Researcher: The target is the Cys-tRNA(Pro)/Cys-tRNA(Cys) deacylase from an Erysipelotrichaceae bacterium.

Target sequence: MDKTNALRILDKAKIPYTLHTYESDGIALDAIEVSHRIHESIDKVYKTLIGVGASKRYIVLVINGADEVDLKKAALFLNEKNLELIPVLSLLSVSGYVRGGCSPVGMKKQFTTVFDEKILNLDRVIVSAGRIGLQMELESKTLIACVDGKVADLVKTKAFI

Starting minibinder sequence: SEELKEVEKLYEEIEEELFKLDVPEDEVKEILEKAQNLYEEGVDKKELKEIFKKLKEIIKKMKENPEKKEKYLKEMREKLDELQKKHREEKQ

Modelled complex:
Amino acid sequence: MDKTNALRILDKAKIPYTLHTYESDGIALDAIEVSHRIHESIDKVYKTLIGVGASKRYIVLVINGADEVDLKKAALFLNEKNLELIPVLSLLSVSGYVRGGCSPVGMKKQFTTVFDEKILNLDRVIVSAGRIGLQMELESKTLIACVDGKVADLVKTKAFI
Amino acid sequence: SEELKEVEKLYEEIEEELFKLDVPEDEVKEILEKAQNLYEEGVDKKELKEIFKKLKEIIKKMKENPEKKEKYLKEMREKLDELQKKHREEKQ
């Protein structure tokens, strides 16, 4: 198996990372299940979403796997009239990655990328390495810098019990 | 819409079944890209649903005859190419 585009970029930049693998039988798993299979806290496992703004630009949104994106917060931060998630039928053509293997690193084009601000509470973060069953763990500030990322509050407020 | 959700579900099932059959990632991506091109070119969602159901039938045959995997992958690509050609000719 060849390295993914995400891993090639990290290697070329000499950015250190740790790989986590898990068996999925080719099925895209949600991030909570991924965290269990790689034996890591869900607090460290982040998922990558792609939206399209009213301006027609694509926006990469990276949030904790247990969180739900707040598209209104994201649109406001980005000065977009509105923001919608792209359909799965557009993911491969836009990003170059399949569902369940979408890395914030190494997409087809450089898109505006925004990380949820909770990532600032982490020294290290785990995101897709660009293939189903493959996660990469690296320093959070290095990941953000690698993709020239912005940081904002992107997630819906959870109810407290 | 409900029709788009049905099309997306069939697409996701095709993707999953191809990976479960250990089809190389590049060949899976080639089929998926052709399917996405039909969507992007505006092929009717009923036609997309119909062609995706045909692809699932081909995948069923591939499961039954794994030694003929490349033959069935070629058949899937040809079905998608045929619909694309038909669609483009109708737009001319």
């Amino acid at each position: 198996m060849d390295k993914t585009n995400a891993l090639r970029i990290l290697d070329k930049a000499k950015i250190p990372y740790t790989l986590h693998t898990y068996e999925s039988d080719g099925i895209a798993l949600d991030a909570i299940e991924v965290s269990h299979r790689i034996h890591e806290s869900i607090d460290k496992v982040y998922k990558t979403l792609i939206g399209v703004g009213a301006s027609k630009r694509y926006i990469v949104l990276v949030i904790n796997g247990a969180d739900e994106v707040d598209l209104k917060k994201a649109a406001l931060f980005l000065n977009e009239k509105n923001l919608e998630l792209i359909p799965v039928l557009s993911l491969l053509s836009v990003s170059g990655y399949v569902r369940g293997g979408c890395s914030p690193v190494g997409m087809k084009k450089q898109f505006t990328t925004v990380f949820d601000e909770k990532i600032l509470n982490l020294d290290r973060v785990i995101v897709s390495a660009g293939r189903i069953g493959l996660q990469m763990e690296l320093e959070s500030k290095t990941l953000i810098a690698c993709v020239d990322g912005k940081v904002a509050d992107l997630v819906k407020t959870k109810a407290f019990i | 819409s409900e029709e788009l959700k049905e099309v997306e579900k069939l697409y996701e099932e095709i993707e999953e079944e191809l990976f479960k059959l250990d089809v190389p990632e590049d060949e899976v991506k080639e089929i998926l890209e052709k399917a996405q091109n039909l969507y992007e070119e505006g092929v009717d969602k009923k036609e997309l649903k119909e062609i995706f159901k045909k692809l699932k039938e081909i995948i069923k045959k591939m499961k039954e005859n794994p030694e003929k995997k490349e033959k069935y992958l070629k058949e899937m690509r040809e079905k998608l190419d045929e619909l694309q050609k038909k669609h483009r000719e109708e737009k001319q």

Modeller: Every structure and binding outcome here is a computed prediction, with nothing measured.

Researcher: The first variant makes E12I and E16D in the binder's first helix. Glu12 lies against the target's Val88, Glu16 against its Ile27, and both form salt bridges with its Arg99. What happens?

Modeller: Predicted affinity is higher, and this becomes the running best. Ile12 gives up its salt bridge but still touches Val88 and Arg99, while Asp16 retains its predecessor's contacts. Isoleucine may suit the nonpolar Val88 better, though neither substitution can be credited alone.

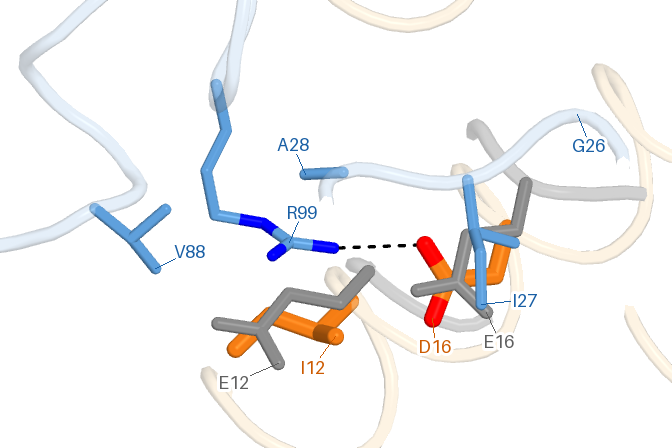
E12I and E16D near target Ile27, Val88 and Arg99, with old side chains gray, new ones orange and target residues blue. The close-ups each come from a single predicted structure, whose polar contacts are dashed; the text counts only contacts that most of the models share.

Researcher: Next come E15D and Y39W. Glu15 has a salt bridge to target Arg99 and a hydrogen bond to its backbone. Tyr39, in the second helix, rests against target Pro87 and Leu89.

Modeller: The predicted effect is strongly negative. Asp15 keeps the salt bridge but loses the backbone bond, perhaps because it is too short. Trp39 keeps both contacts and adds a hydrogen bond to target Ser90, but its bulk could also be costly.

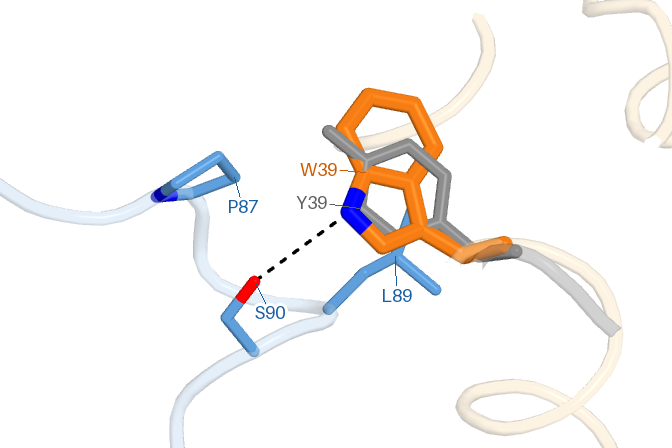
Y39W beside target Pro87, Leu89 and Ser90.

Researcher: What about E15R, replacing that same partner of target Arg99?

Modeller: It is far less likely to bind, by the model, which cannot place the binder with confidence. A long, positive side chain facing another arginine plausibly brings repulsion and crowding.

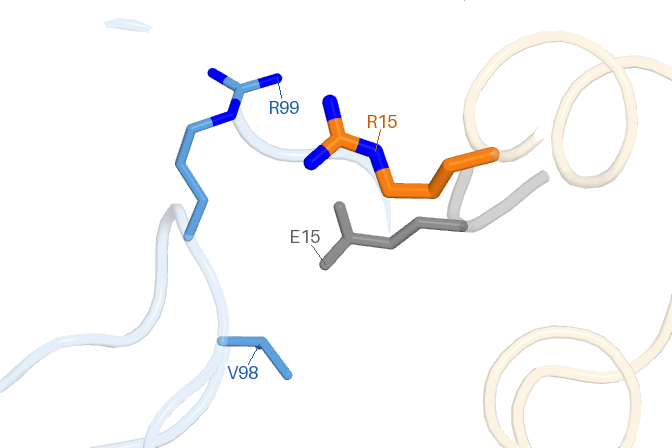
E15R with target Val98 and Arg99.

Researcher: And E15Q, again at the glutamate that engages both the charge and the backbone of target Arg99?

Modeller: That is predicted to boost binding, and it joins the running best. Gln15 loses the salt bridge, keeps the backbone bond and touches target Val98, while binder Gln36 gains contact with target Ser93. Reaching the backbone seems to matter more here than negative charge.

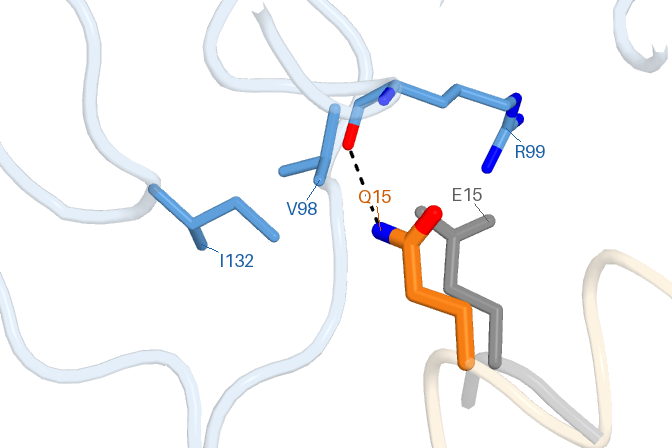
E15Q with target Val98, Arg99 and Ile132.

Researcher: E33N changes a second-helix glutamate that leans on target Leu92. How does it fare?

Modeller: Predicted affinity is about the same, so the running best stands. Asn33 still touches Leu92, although binder Gln36 loses its new contact with target Ser93. The charge at position 33 appears unimportant.

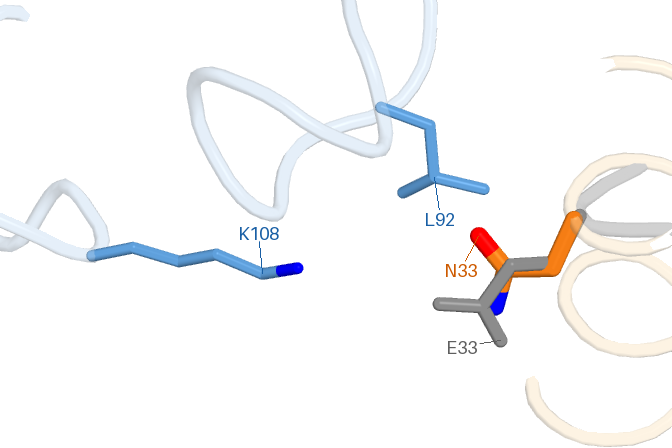
E33N near target Leu92 and Lys108.

Researcher: Now take E25D with Y39K. Glu25 forms a salt bridge with target Arg131, and Tyr39 covers target Pro87 and Leu89.

Modeller: Together they are predicted to diminish binding sharply. Asp25 only grazes Arg131, Lys39 misses Pro87, and binder Glu8 loses a hydrogen bond to the backbone of target Val88. Both the shortened acid and the missing ring could contribute.

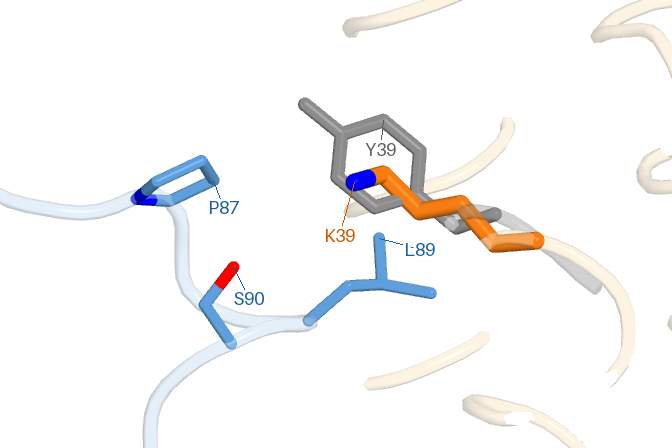
Y39K beside target Pro87, Leu89 and Ser90.

Researcher: What of K20T and E40S? Lys20 touches target Ile27, and Glu40 hydrogen-bonds to target Ser93.

Modeller: The predicted effect is roughly neutral, and neither is kept. Thr20 trades Ile27 for a hydrogen bond to the backbone of target Asp25, while Ser40 makes no lasting contact. Either the original contacts matter little or the changes offset each other.

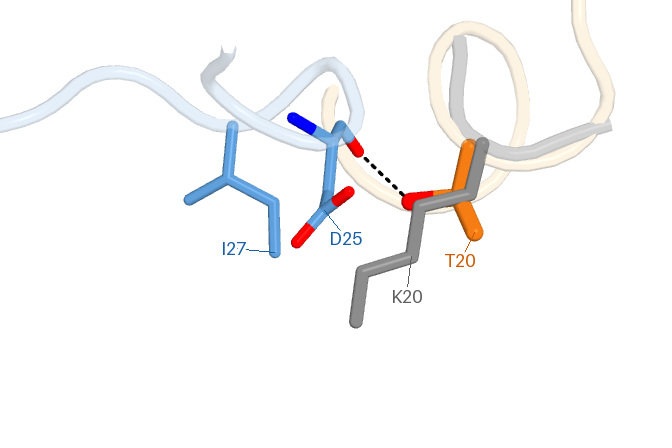
K20T near target Asp25 and Ile27.

Researcher: V7A trims a first-helix valine that just brushes target Leu89.

Modeller: Predicted binding is essentially unchanged, so the valine stays. Ala7 has no consistent contact with the target, suggesting that the light touch added little.

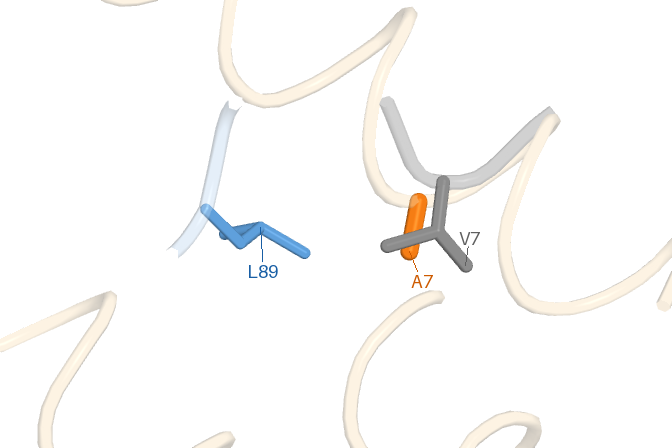
V7A near target Leu89.

Researcher: Then E8D and F19W, both in the first helix. Glu8 touches target Val88 and bonds to its backbone. Phe19 sits against target Gly26, Val98 and Ile132.

Modeller: Predicted affinity is much lower. Asp8 actually adds contact with target Pro87 and a bond to the Leu89 backbone, but Trp19 retains only Gly26. Binder Lys29 also loses its bond to the backbone of target Gly96, and binder Tyr39 leaves Pro87. Tryptophan may be too large for this hydrophobic patch, though its effect isn't isolated.

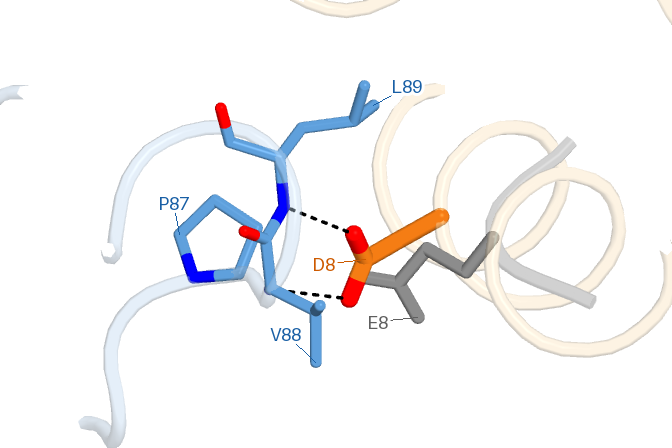
E8D with target Pro87, Val88 and Leu89.

Researcher: How about Q36E with K56M? Gln36, in the second helix, touches target Leu89, Ser90 and Ser93, hydrogen-bonding to Ser93's side chain and backbone. Lys56, in the third helix, has no regular target contact.

Modeller: This variant is much more likely to bind, by the model, and both substitutions enter the running best. Glu36 keeps the Ser93 bonds, now touches target Leu92 and bonds to its backbone too. Binder Leu32 also meets Leu92. These target residues begin a short helix, where exposed backbone NH groups often welcome a carboxylate. That is a plausible reason, but Met56, still away from the target, could help indirectly.

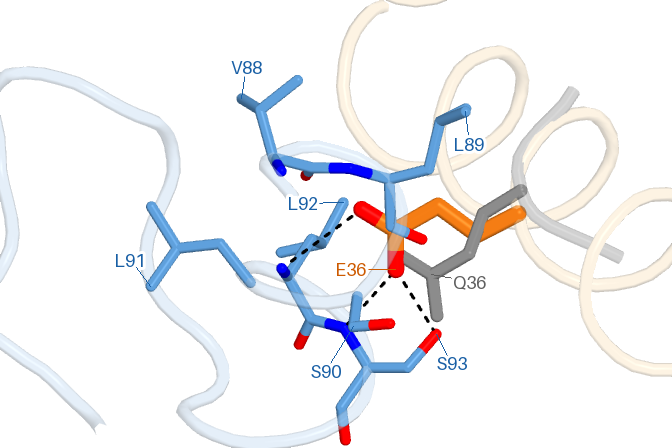
Q36E with target residues Val88 through Ser93.

Researcher: L32V and Y39H alter the binder leucine against target Leu92 and the tyrosine over target Pro87 and Leu89.

Modeller: The predicted effect is negative, and large. Val32 still reaches Leu92, but binder Glu33 no longer does, and His39 misses Pro87. Binder Tyr11 gains a bond to the backbone of target Val88, yet the smaller side chains probably cover this nonpolar surface less well.

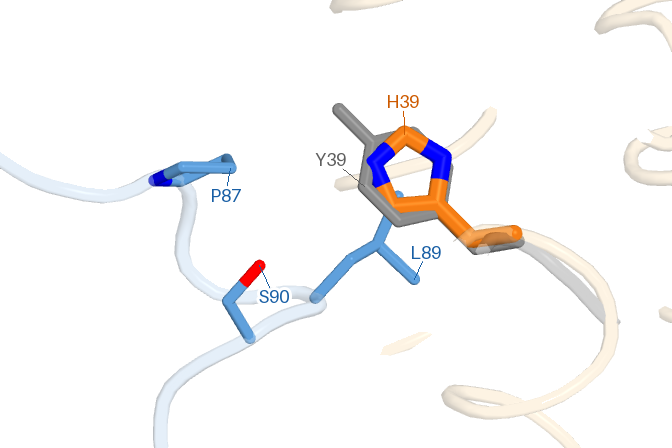
Y39H beside target Pro87, Leu89 and Ser90.

Researcher: Suppose Y39L alone replaces the ring lying on target Pro87 and Leu89.

Modeller: It is less likely to bind, by the model. Leu39 holds Leu89 but not Pro87, and binder Glu8 loses its bond to the target's Val88 backbone. Hydrophobicity alone seems insufficient, as proline often favors a flat aromatic face.

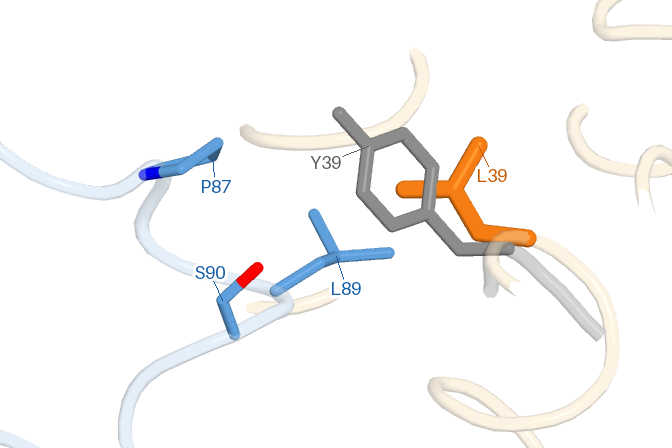
Y39L beside target Pro87, Leu89 and Ser90.

Researcher: Consider F19H and E36K. Phe19 contacts target Gly26, Val98 and Ile132, while Glu36 bonds to target Leu92 and Ser93.

Modeller: They are predicted to diminish binding greatly, and no reliable bound arrangement emerges. Histidine brings polarity to a greasy patch, and lysine cannot accept hydrogen bonds as glutamate does. Either might be responsible.

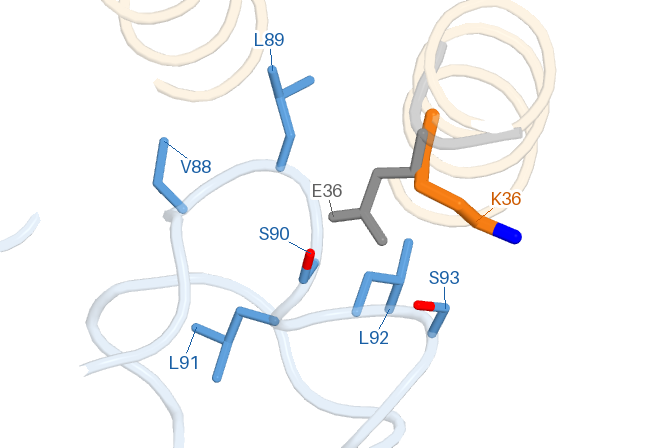
E36K with target residues Val88 through Ser93.

Researcher: What follows from Q15N and E36N? Gln15 bonds to the backbone of target Arg99, and Glu36 to that of target Leu92 and Ser93.

Modeller: Predicted affinity is far lower. Both asparagines merely skim the target, their hydrogen bonds gone, and binder Glu8 loses its bond to target Val88. Each is a carbon shorter than the residue it replaces, so lost reach is a likely cause, with lost charge possibly contributing at position 36.

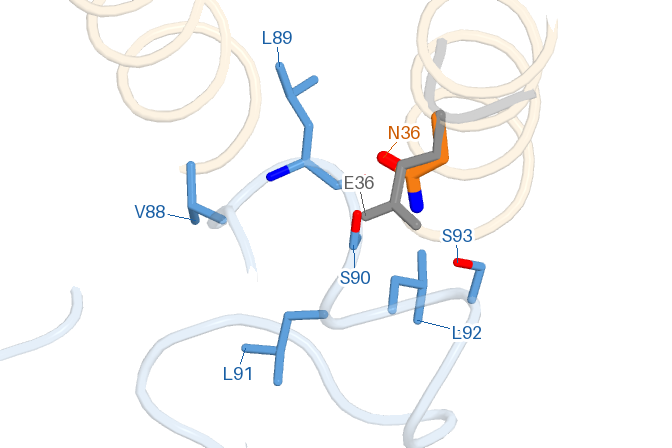
E36N with target residues Val88 through Ser93.

Researcher: F19M and E36P also replace the phenylalanine against target Gly26, Val98 and Ile132 and the glutamate bonded to target Leu92 and Ser93.

Modeller: By the model, this pair is much less likely to bind. Met19 misses Ile132, and Pro36 touches only target Leu89. Binder Leu32 and Tyr39 lose target Leu92 and Pro87, respectively. Proline cannot make glutamate's bonds and may distort the second helix, though methionine could share the blame.

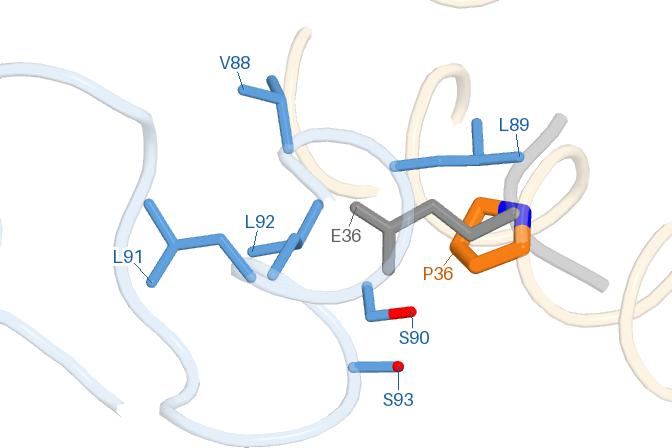
E36P with target residues Val88 through Ser93.

Researcher: And Y39Q by itself, at the tyrosine spanning target Pro87 and Leu89?

Modeller: The predicted effect is negative. Like leucine, Gln39 keeps only Leu89, and binder Glu8 loses its bond to target Val88. Polar and nonpolar replacements give the same pattern, which points to the tyrosine's shape.

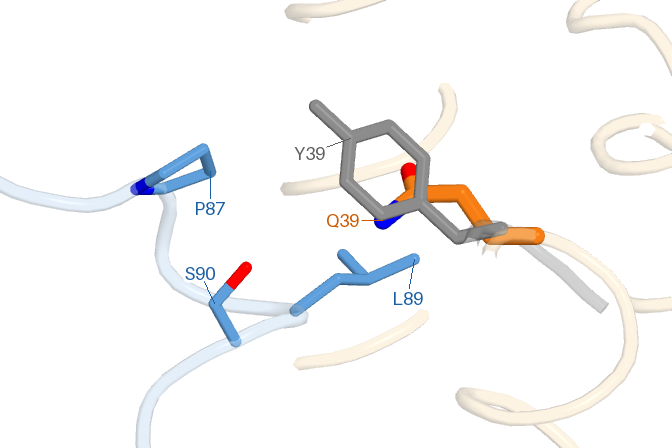
Y39Q beside target Pro87, Leu89 and Ser90.

Researcher: Which design is best overall?

Modeller: The one carrying E12I, E15Q, E16D, Q36E and K56M. Its predicted affinity is much higher than the starting design's, and its interface is modelled with confidence.

Final sequence: SEELKEVEKLYIEIQDELFKLDVPEDEVKEILEKAENLYEEGVDKKELKEIFKKLMEIIKKMKENPEKKEKYLKEMREKLDELQKKHREEKQ

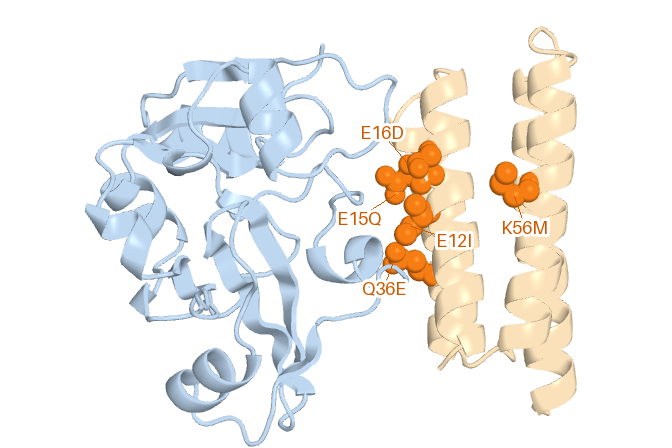
The whole final complex, with the target pale blue, the binder pale orange and side chains that differ from the start as orange spheres.

Researcher: So what does this target want from a binder?

Modeller: The predictions favor nonpolar coverage together with polar side chains long enough to reach the target's backbone. Binder Tyr11, Ile12, Tyr39 and Phe52 cover the target's Pro87 to Leu89 loop, Leu32 meets target Leu92, and Phe19 fits against target Val98 and Ile132. Binder Glu8, Gln15, Lys29 and Glu36 bond to the backbone, while Asp16 and Glu25 pair with target Arg99 and Arg131.

Single substitutions give the clearest support, for glutamine at binder position 15 and tyrosine at 39, and argue against arginine at 15. Paired substitutions suggest keeping Phe19 and Glu36, avoiding shorter side chains at 15, 25 and 36, and avoiding lysine or proline at 36. Positions 7, 20, 33 and 40 appear more tolerant.